# Mutating an antibody Fv against a SUI1 domain-containing protein

The target is a eukaryotic SUI1 domain-containing protein, possibly one domain of it: MLLRFICLCALIDAFADAKDDSSIGGGKVHVRVQQRNGRKCLTTVQGLADDLDVKRILKAFKKNFSCNGAIVKDDELGEIIQLSGDQRTNIREFLLDQEICMDAQVVLHGF

The starting Fv, numbered sequentially along each chain: VH: QVQLKQSGPGLVQPSQSLSITCTVSGFSRRSYETHWVRQSPGKGLEWLGVIERNGNTDYNTPFTSRLSINKDNSKSQVFFKMNSLQSNDTAIYYCARSHYFRIGFFLYWGQGTLVTVSA VL: DILLTQSPVILSVSPGERVSFSCRASQSIDNNLHWYQQRTNGSPRLLIKYASKLRSGIPSRFSGSGSGTDFTLSINSVESEDIADYYCQQKEKDRLTFGAGTKLELK

Here is the predicted structure of the unmutated complex.
């Protein structure tokens, strides 16, 4: 309870500064899990702000989640991160913890 | 409100060492790293080096042999040390911070420390 | 290292005029070019990130453009508080460089 109240105040201050570091303006970051074949799945991350170093983010995902991954470029959707396995929770926690996105920006999609 | 305050001596004798402390006040951001930049009339703004949150350092090539950057996370302090100063090291020295996962720019700057190396 | 060449060295303009600052990179840096203002006795102040993205709180008379090697900072109507030195800065991998700066002065 007390820790959540302190985190909310810090989050408000952090996002005031983060407007200068990122494009926080209603853009959504979509995190989707898709069945690939059999029992394997992929998680994709779409809509990351264009001022982010997507290569550094991918490298951190692969190291911290112990998974494979790649960046796929799409003419309409921009750069999309693909990760092996269901990484939805890991990605959400990472993006919020590293102050890359606001909670309201992250949308998780399941099967 | 993040503020970077610098302290350290302003006058240094030739061949001696320079030490500057950069103190961060406000709440800590997990993904920021601290850089050092100096500004002199002859060379303008020069990047000197960086210390990452995990303590890893990277120094600009001309300074590798005489620069040391350290930190104390419990005190929110970063320590800059440069050895063997000469008169052409006279400059204003800045600490500055950048976000690790963004392409680097410096949103937060210290007030600067004017360092004069006597002739 | 990537060399950033700023021109001209000094810009002299009358209040209300449009002014442009040039920064050229020795090789392509995409949009990884940032602009700073430094007033007398002040620290550098970020104005524009990623060539064209205005920092929050910076007046809309400031704008940036360019990509690759050629970049421009513009002030569409110069005011007296805009008297300062202006610097471009890039980061490629682990190495940062700055331009030598352009001084803005009023006639």
């Amino acid at each position: 309870m007390l820790l959540r109240f302190i985190c909310l105040c810090a989050l408000i201050d952090a996002f005031a500064d983060a407007k200068d570091d990122s494009s926080i303006g209603g853009g959504k970051v979509h995190v989707r899990v898709q069945q690939r074949n059999g029992r394997k799945c992929l998680t994709t991350v779409q809509g990351l702000a264009d001022d982010l170093d997507v290569k550094r983010i991918l490298k951190a995902f692969k190291k911290n989640f112990s998974c494979n991954g790649a960046i796929v470029k799409d003419d309409e959707l921009g750069e999309i991160i693909q990760l092996s396995g269901d990484q939805r929770t890991n990605i959400r926690e990472f993006l919020l913890d590293q102050e890359i996105c606001m909670d309201a920006q992250v949308v998780l999609h399941g099967f | 409100q993040v503020q970077l305050k610098q302290s350290g001596p302003g006058l240094v004798q030739p061949s001696q060492s320079l030490s500057i402390t950069c103190t961060v006040s406000g709440f800590s951001r997990r993904s920021y790293e601290t850089h050092w930049v100096r500004q002199s009339p002859g060379k303008g703004l020069e990047w000197l080096g960086v210390i990452e949150r995990n303590g890893n350092t990277d120094y600009n090539t001309p300074f590798t042999s005489r620069l040391s950057i350290n930190k104390d996370n419990s005190k929110s302090q970063v320590f800059f040390k440069m050895n063997s100063l000469q008169s052409n090291d006279t400059a204003i020295y800045y600490c500055a911070r950048s976000h690790y996962f963004r392409i680097g720019f410096f949103l937060y700057w210290g007030q600067g420390t004017l360092v004069t190396v006597s002739a | 290292d990537i060399l950033l060449t700023q021109s001209p060295v000094i810009l002299s303009v009358s209040p209300g005029e449009r002014v442009s600052f040039s920064c050229r990179a020795s090789q392509s840096i995409d949009n990884n070019l940032h602009w700073y203002q430094q007033r007398t006795n002040g620290s550098p102040r970020l104005l524009i990130k990623y060539a064209s993205k205005l920092r929050s709180g910076i007046p809309s008379r400031f704008s940036g453009s360019g990509s690759g090697t050629d970049f421009t900072l513009s002030i569409n109507s110069v005011e007296s508080e805009d008297i300062a030195d202006y610097y471009c800065q890039q980061k490629e991998k682990d190495r940062l460089t700055f331009g030598a700066g352009t001084k803005l002065e009023l006639k």

Every structure and binding effect here is computed, not measured.

## Step 1: heavy H99E

Heavy H99, in CDR-H3, hydrogen-bonds to the backbone of target Q98. One would expect the H99E variant to bind more tightly than the starting design, and the mutation is kept.

The glutamate finds no lasting partner, the pose shifts, and heavy S31 loses its hydrogen bond to the target Q98 backbone. These contacts do not explain the gain.

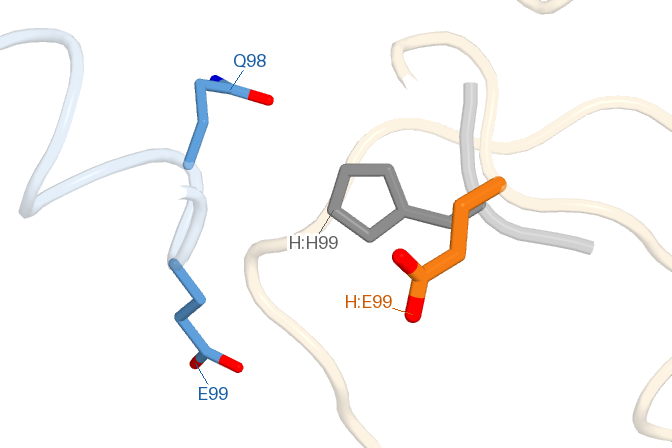
Heavy H99E near target Q98 and E99, with the old side chain gray, the new one orange and target residues blue. The close-ups each come from a single predicted structure, whose polar contacts are dashed; the text follows the consensus of the predictions, so the two can differ.

## Step 2: heavy Y100E

Heavy Y100 lies against target R56 and hydrogen-bonds to it through its own backbone. Y100E on the binder: predicted binding is far down on the best design so far, so tyrosine stays.

The hydrogen bond survives, but the packing goes and the pose moves. A broad ring probably suits this arginine better than a negative charge placed here.

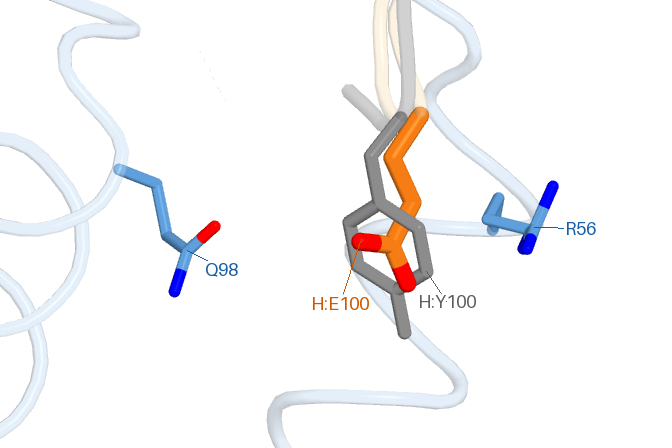
Heavy Y100E with target R56 and Q98, the old binder overlaid on the new pose.

## Step 3: heavy F105L

Heavy F105 touches target D21 in the starting design but has no stable contact in the best design so far. If F105L is introduced, the predicted verdict for binding is impairment, and the mutation is dropped.

Leucine makes no stable contact either. The ring may help shape CDR-H3, though the contacts offer no explanation.

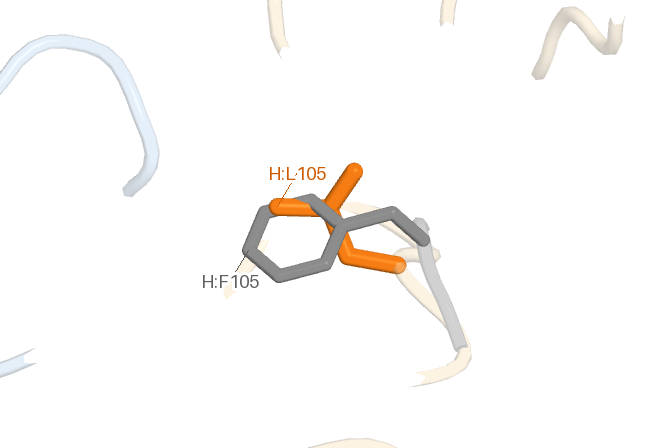
Heavy F105L, the old binder overlaid on the new pose, with no target residue close enough to draw.

## Step 4: heavy I103P

Heavy I103 rests against target D53 and shares a backbone-to-backbone hydrogen bond with target D51. In the I103P variant, the binder's modelled hold on the target is far stronger. The mutation joins heavy H99E.

Proline keeps the D53 contact but, lacking an amide hydrogen, gives up the bond. The pose shifts: heavy R29 now meets target D97 and bonds to its backbone, light Y50 loses its bond to target D51, and light K91 moves away from the like charge of target R56. Proline may stiffen CDR-H3 in a shape that seats the Fv better.

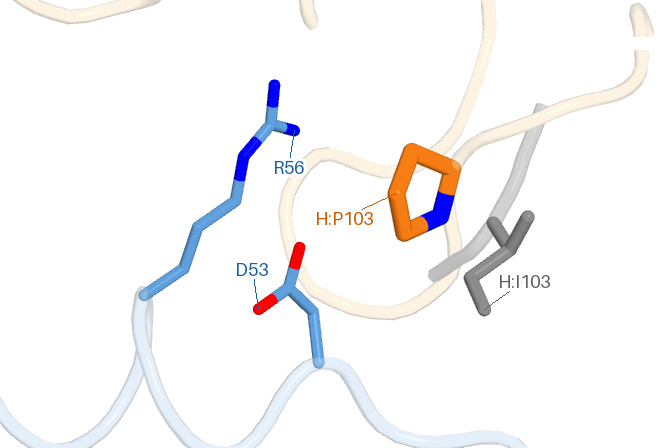
Heavy I103P with target D53 and R56, the old binder overlaid on the new pose.

## Step 5: heavy P103E

Heavy P103 sits against target D53. With P103E tried, binding drops sharply, per model, and proline stays.

The variant cannot be placed reliably on the target. Glutamate plausibly loosens the loop while bringing negative charge toward an acidic patch.

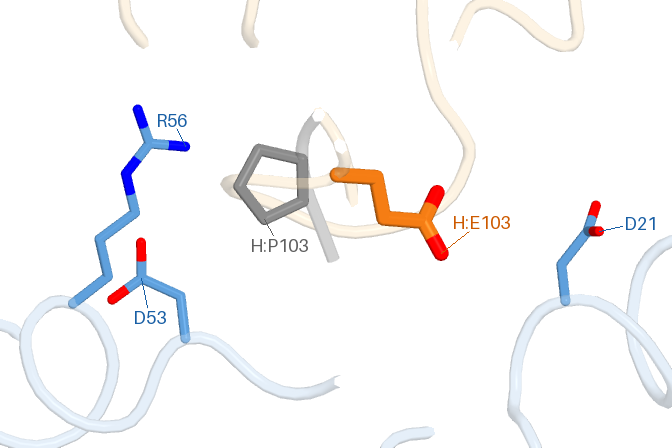
Heavy P103E with target D21, D53 and R56, the variant overlaid on the earlier pose.

## Step 6: heavy R102K

Heavy R102 lies along target D51 and L52 and forms a salt bridge with D51. Applied to this binder, R102K is predicted to be detrimental to binding, so it is set aside.

Lysine makes the same contacts, leaving the loss unexplained. Arginine's wider, flatter charged group may fit this loop better.

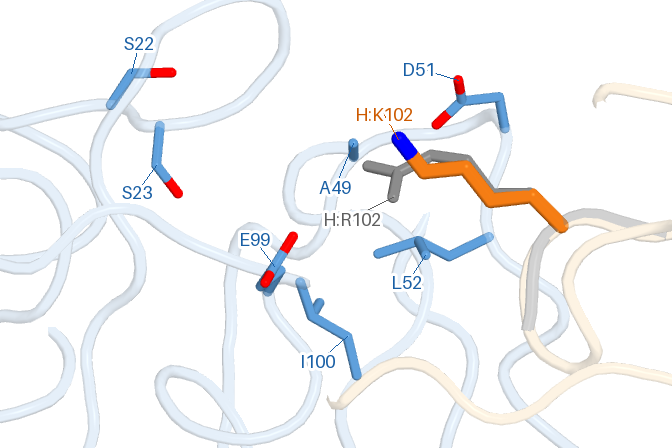
Heavy R102K among target residues including D51, L52, E99 and I100.

## Step 7: heavy E33D

Heavy E33, in CDR-H1, forms a salt bridge with target R56. One would expect the E33D variant to bind about as tightly as the best design so far, which keeps its glutamate.

Aspartate preserves the bridge, suggesting that either acid can reach. Elsewhere, light Y50 gains a hydrogen bond to the target D51 backbone, while the heavy S31 backbone loses one to target Q98.

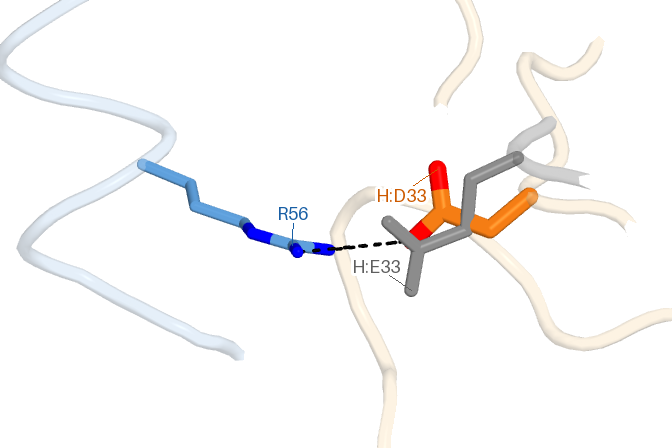
Heavy E33D beside target R56.

## Step 8: light L54M

Light L54, in CDR-L2, has no persistent contact with the target. L54M on the binder: predicted binding is essentially flat, and leucine remains.

Methionine does not engage the target either, so the swap probably goes unnoticed at the interface.

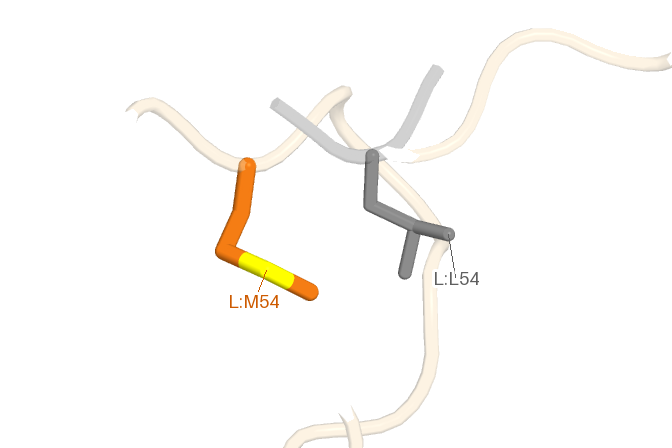
Light L54M, with no target residue close enough to draw.

## Step 9: heavy R53Y

Heavy R53, in CDR-H2, only grazes target A60. If R53Y is introduced, the computed verdict for binding is improvement. It is carried forward with heavy H99E and I103P.

Tyrosine has no lasting target contact, so no new interaction accounts for the gain. One possibility is that it helps to remove a positive charge near the helix bearing target R56.

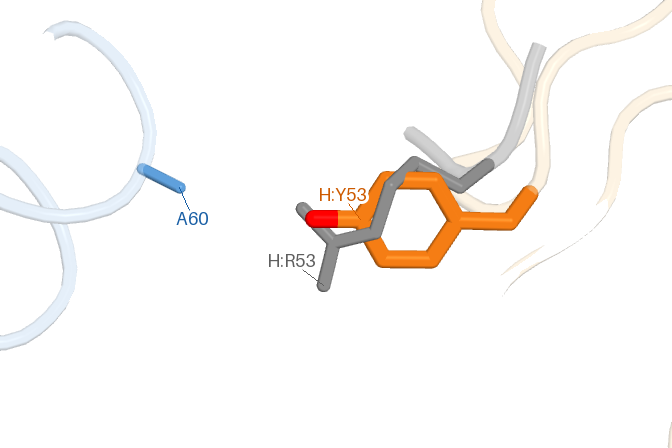
Heavy R53Y near target A60.

## Step 10: heavy R29L

Heavy R29 lies against target D97 and E99, holding D97 by a salt bridge and a hydrogen bond to its backbone. In the R29L variant, the binder's predicted hold is far weaker, so arginine stays.

Leucine makes none of these contacts, and the pose shifts. Heavy R30 lets go of target E99 and heavy S31 loses its backbone bond to target Q98, although heavy R102 gains a bond to the target I100 backbone. Heavy R29 seems to anchor CDR-H1 to this acidic surface.

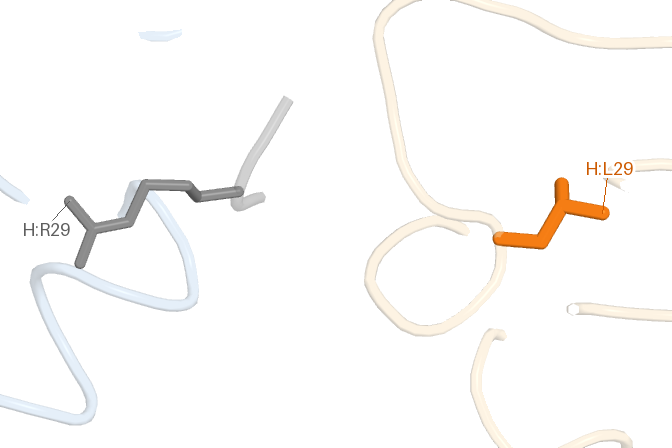
Heavy R29L, the old binder overlaid on the new pose, with no target residue close enough to draw.

## Step 11: heavy E52W

Heavy E52, in CDR-H2, forms a salt bridge with target R56. With E52W tried, modelled binding falls steeply, and the mutation is discarded.

No dependable pose emerges. Tryptophan removes a countercharge for R56 and may also be too bulky for the space.

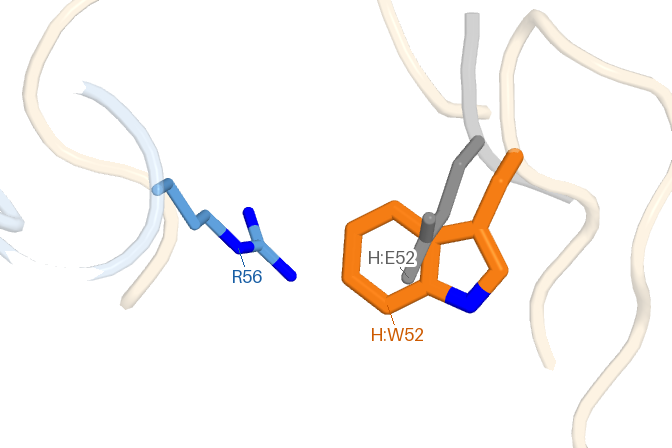
Heavy E52W with target R56, the variant overlaid on the earlier pose.

## Step 12: heavy P103I

Heavy P103 now touches target D53 and R56, and P103I restores the starting residue. Applied to this binder, the mutation is predicted to harm binding, so proline is retained.

Isoleucine leans on target D51 and recovers the backbone bond to it, as does light Y50. However, the pose shifts and heavy F101 loses touch with target I100. As in step 4, loop shape appears to matter more than these hydrogen bonds.

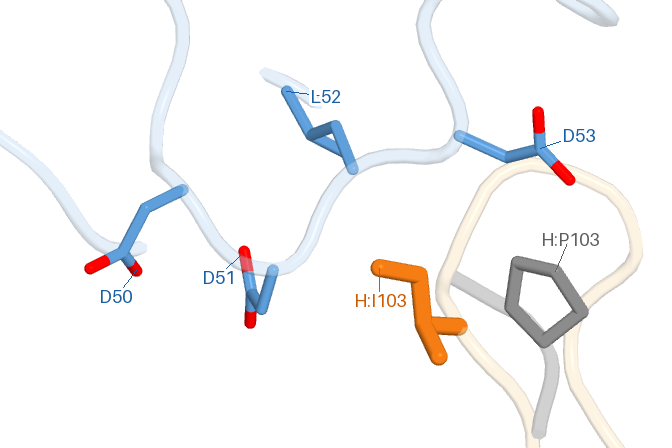
Heavy P103I with target D50 through D53, the old binder overlaid on the new pose.

## Step 13: heavy Y100E

With heavy I103P and R53Y in place, heavy Y100 still lies against target R56 and bonds to it through its backbone. One would expect the Y100E variant to bind far more weakly than the best design so far, and it is not kept.

As in step 2, only the hydrogen bond remains and the pose moves. The repeat supports a role for the tyrosine side chain in both backgrounds.

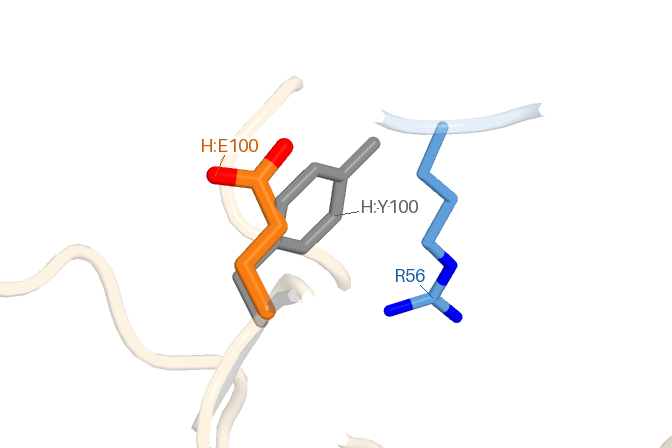
Heavy Y100E beside target R56.

## Step 14: light Y50R

Light Y50 rests against target D51. Y50R on the binder: computed binding is about level with the best design so far, so tyrosine stays.

Arginine keeps that contact and adds a salt bridge to target D50. The bridge may add little because light K53 already pairs with that aspartate.

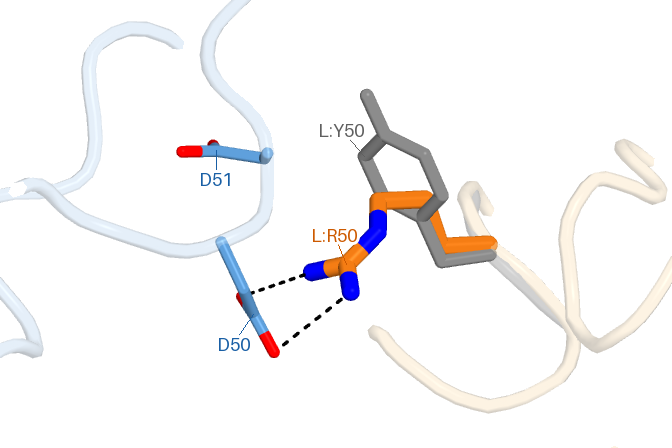
Light Y50R with target D50 and D51, the old binder overlaid on the new pose.

## Step 15: heavy E33K

Heavy E33 pairs with target R56, and E33K reverses its charge. If the mutation is introduced, the predicted verdict for binding is severe impairment, so glutamate stays.

Lysine finds no stable partner, the pose shifts, and heavy R29 loses target D97. A new hydrogen bond from heavy S31 to the target Q98 backbone and a salt bridge from light K49 to target D51 apparently cannot compensate. Since aspartate is tolerated here, negative charge is the likely requirement.

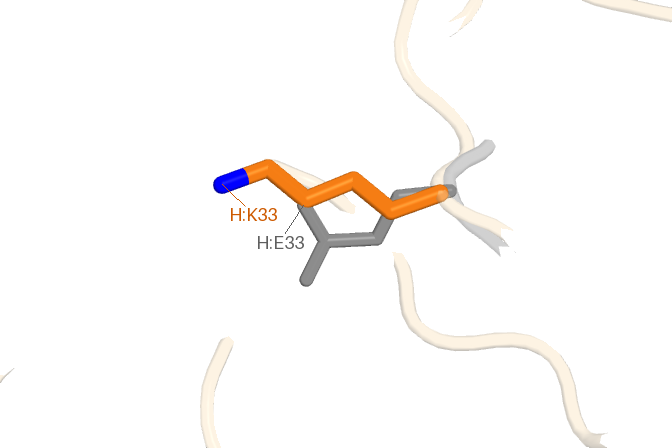
Heavy E33K, the old binder overlaid on the new pose, with no target residue close enough to draw.

## Final design: heavy H99E, I103P and R53Y

The best design overall comes from step 9. It has a confidently modelled interface and is predicted to bind far better than the start.

Its sequence is: VH: QVQLKQSGPGLVQPSQSLSITCTVSGFSRRSYETHWVRQSPGKGLEWLGVIEYNGNTDYNTPFTSRLSINKDNSKSQVFFKMNSLQSNDTAIYYCARSEYFRPGFFLYWGQGTLVTVSA VL: DILLTQSPVILSVSPGERVSFSCRASQSIDNNLHWYQQRTNGSPRLLIKYASKLRSGIPSRFSGSGSGTDFTLSINSVESEDIADYYCQQKEKDRLTFGAGTKLELK

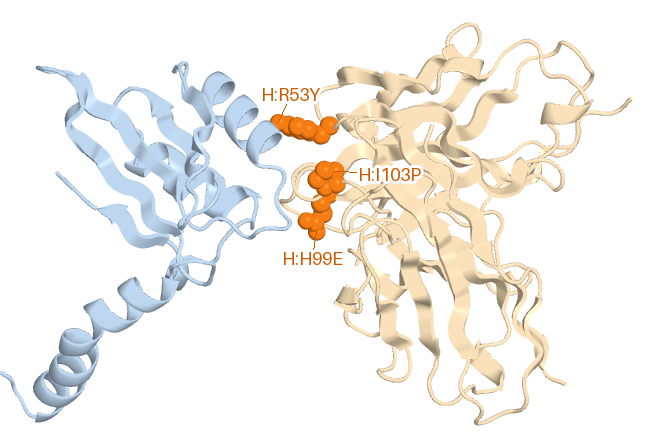
The final complex, with the target pale blue, the binder pale orange and side chains that differ from the start as orange spheres.

## What the target wants from a binder

The predictions favor surrounding target R56 with acids at heavy 33 and 52 and a tyrosine at heavy 100. Next door, heavy F101 nestles among target R56, I57, A60, F94, Q98 and I100. That site suggests a large hydrophobic side chain, though no mutation tests it.

The target's acidic patches are met with positive charge: heavy R29 and R30 at target D97 and E99, heavy R102 at target D51, and light K53 at target D50. Arginine is favored over lysine at heavy 102, while light 50 accepts tyrosine or arginine. Proline is preferred at heavy 103, probably for loop shape. Heavy E99, Y53 and F105 are also favored, for reasons their contacts do not reveal.

The predictions argue against glutamate at heavy 100 or 103, lysine at heavy 33, and trading the salt bridges of heavy 29 or 52 for hydrophobic side chains.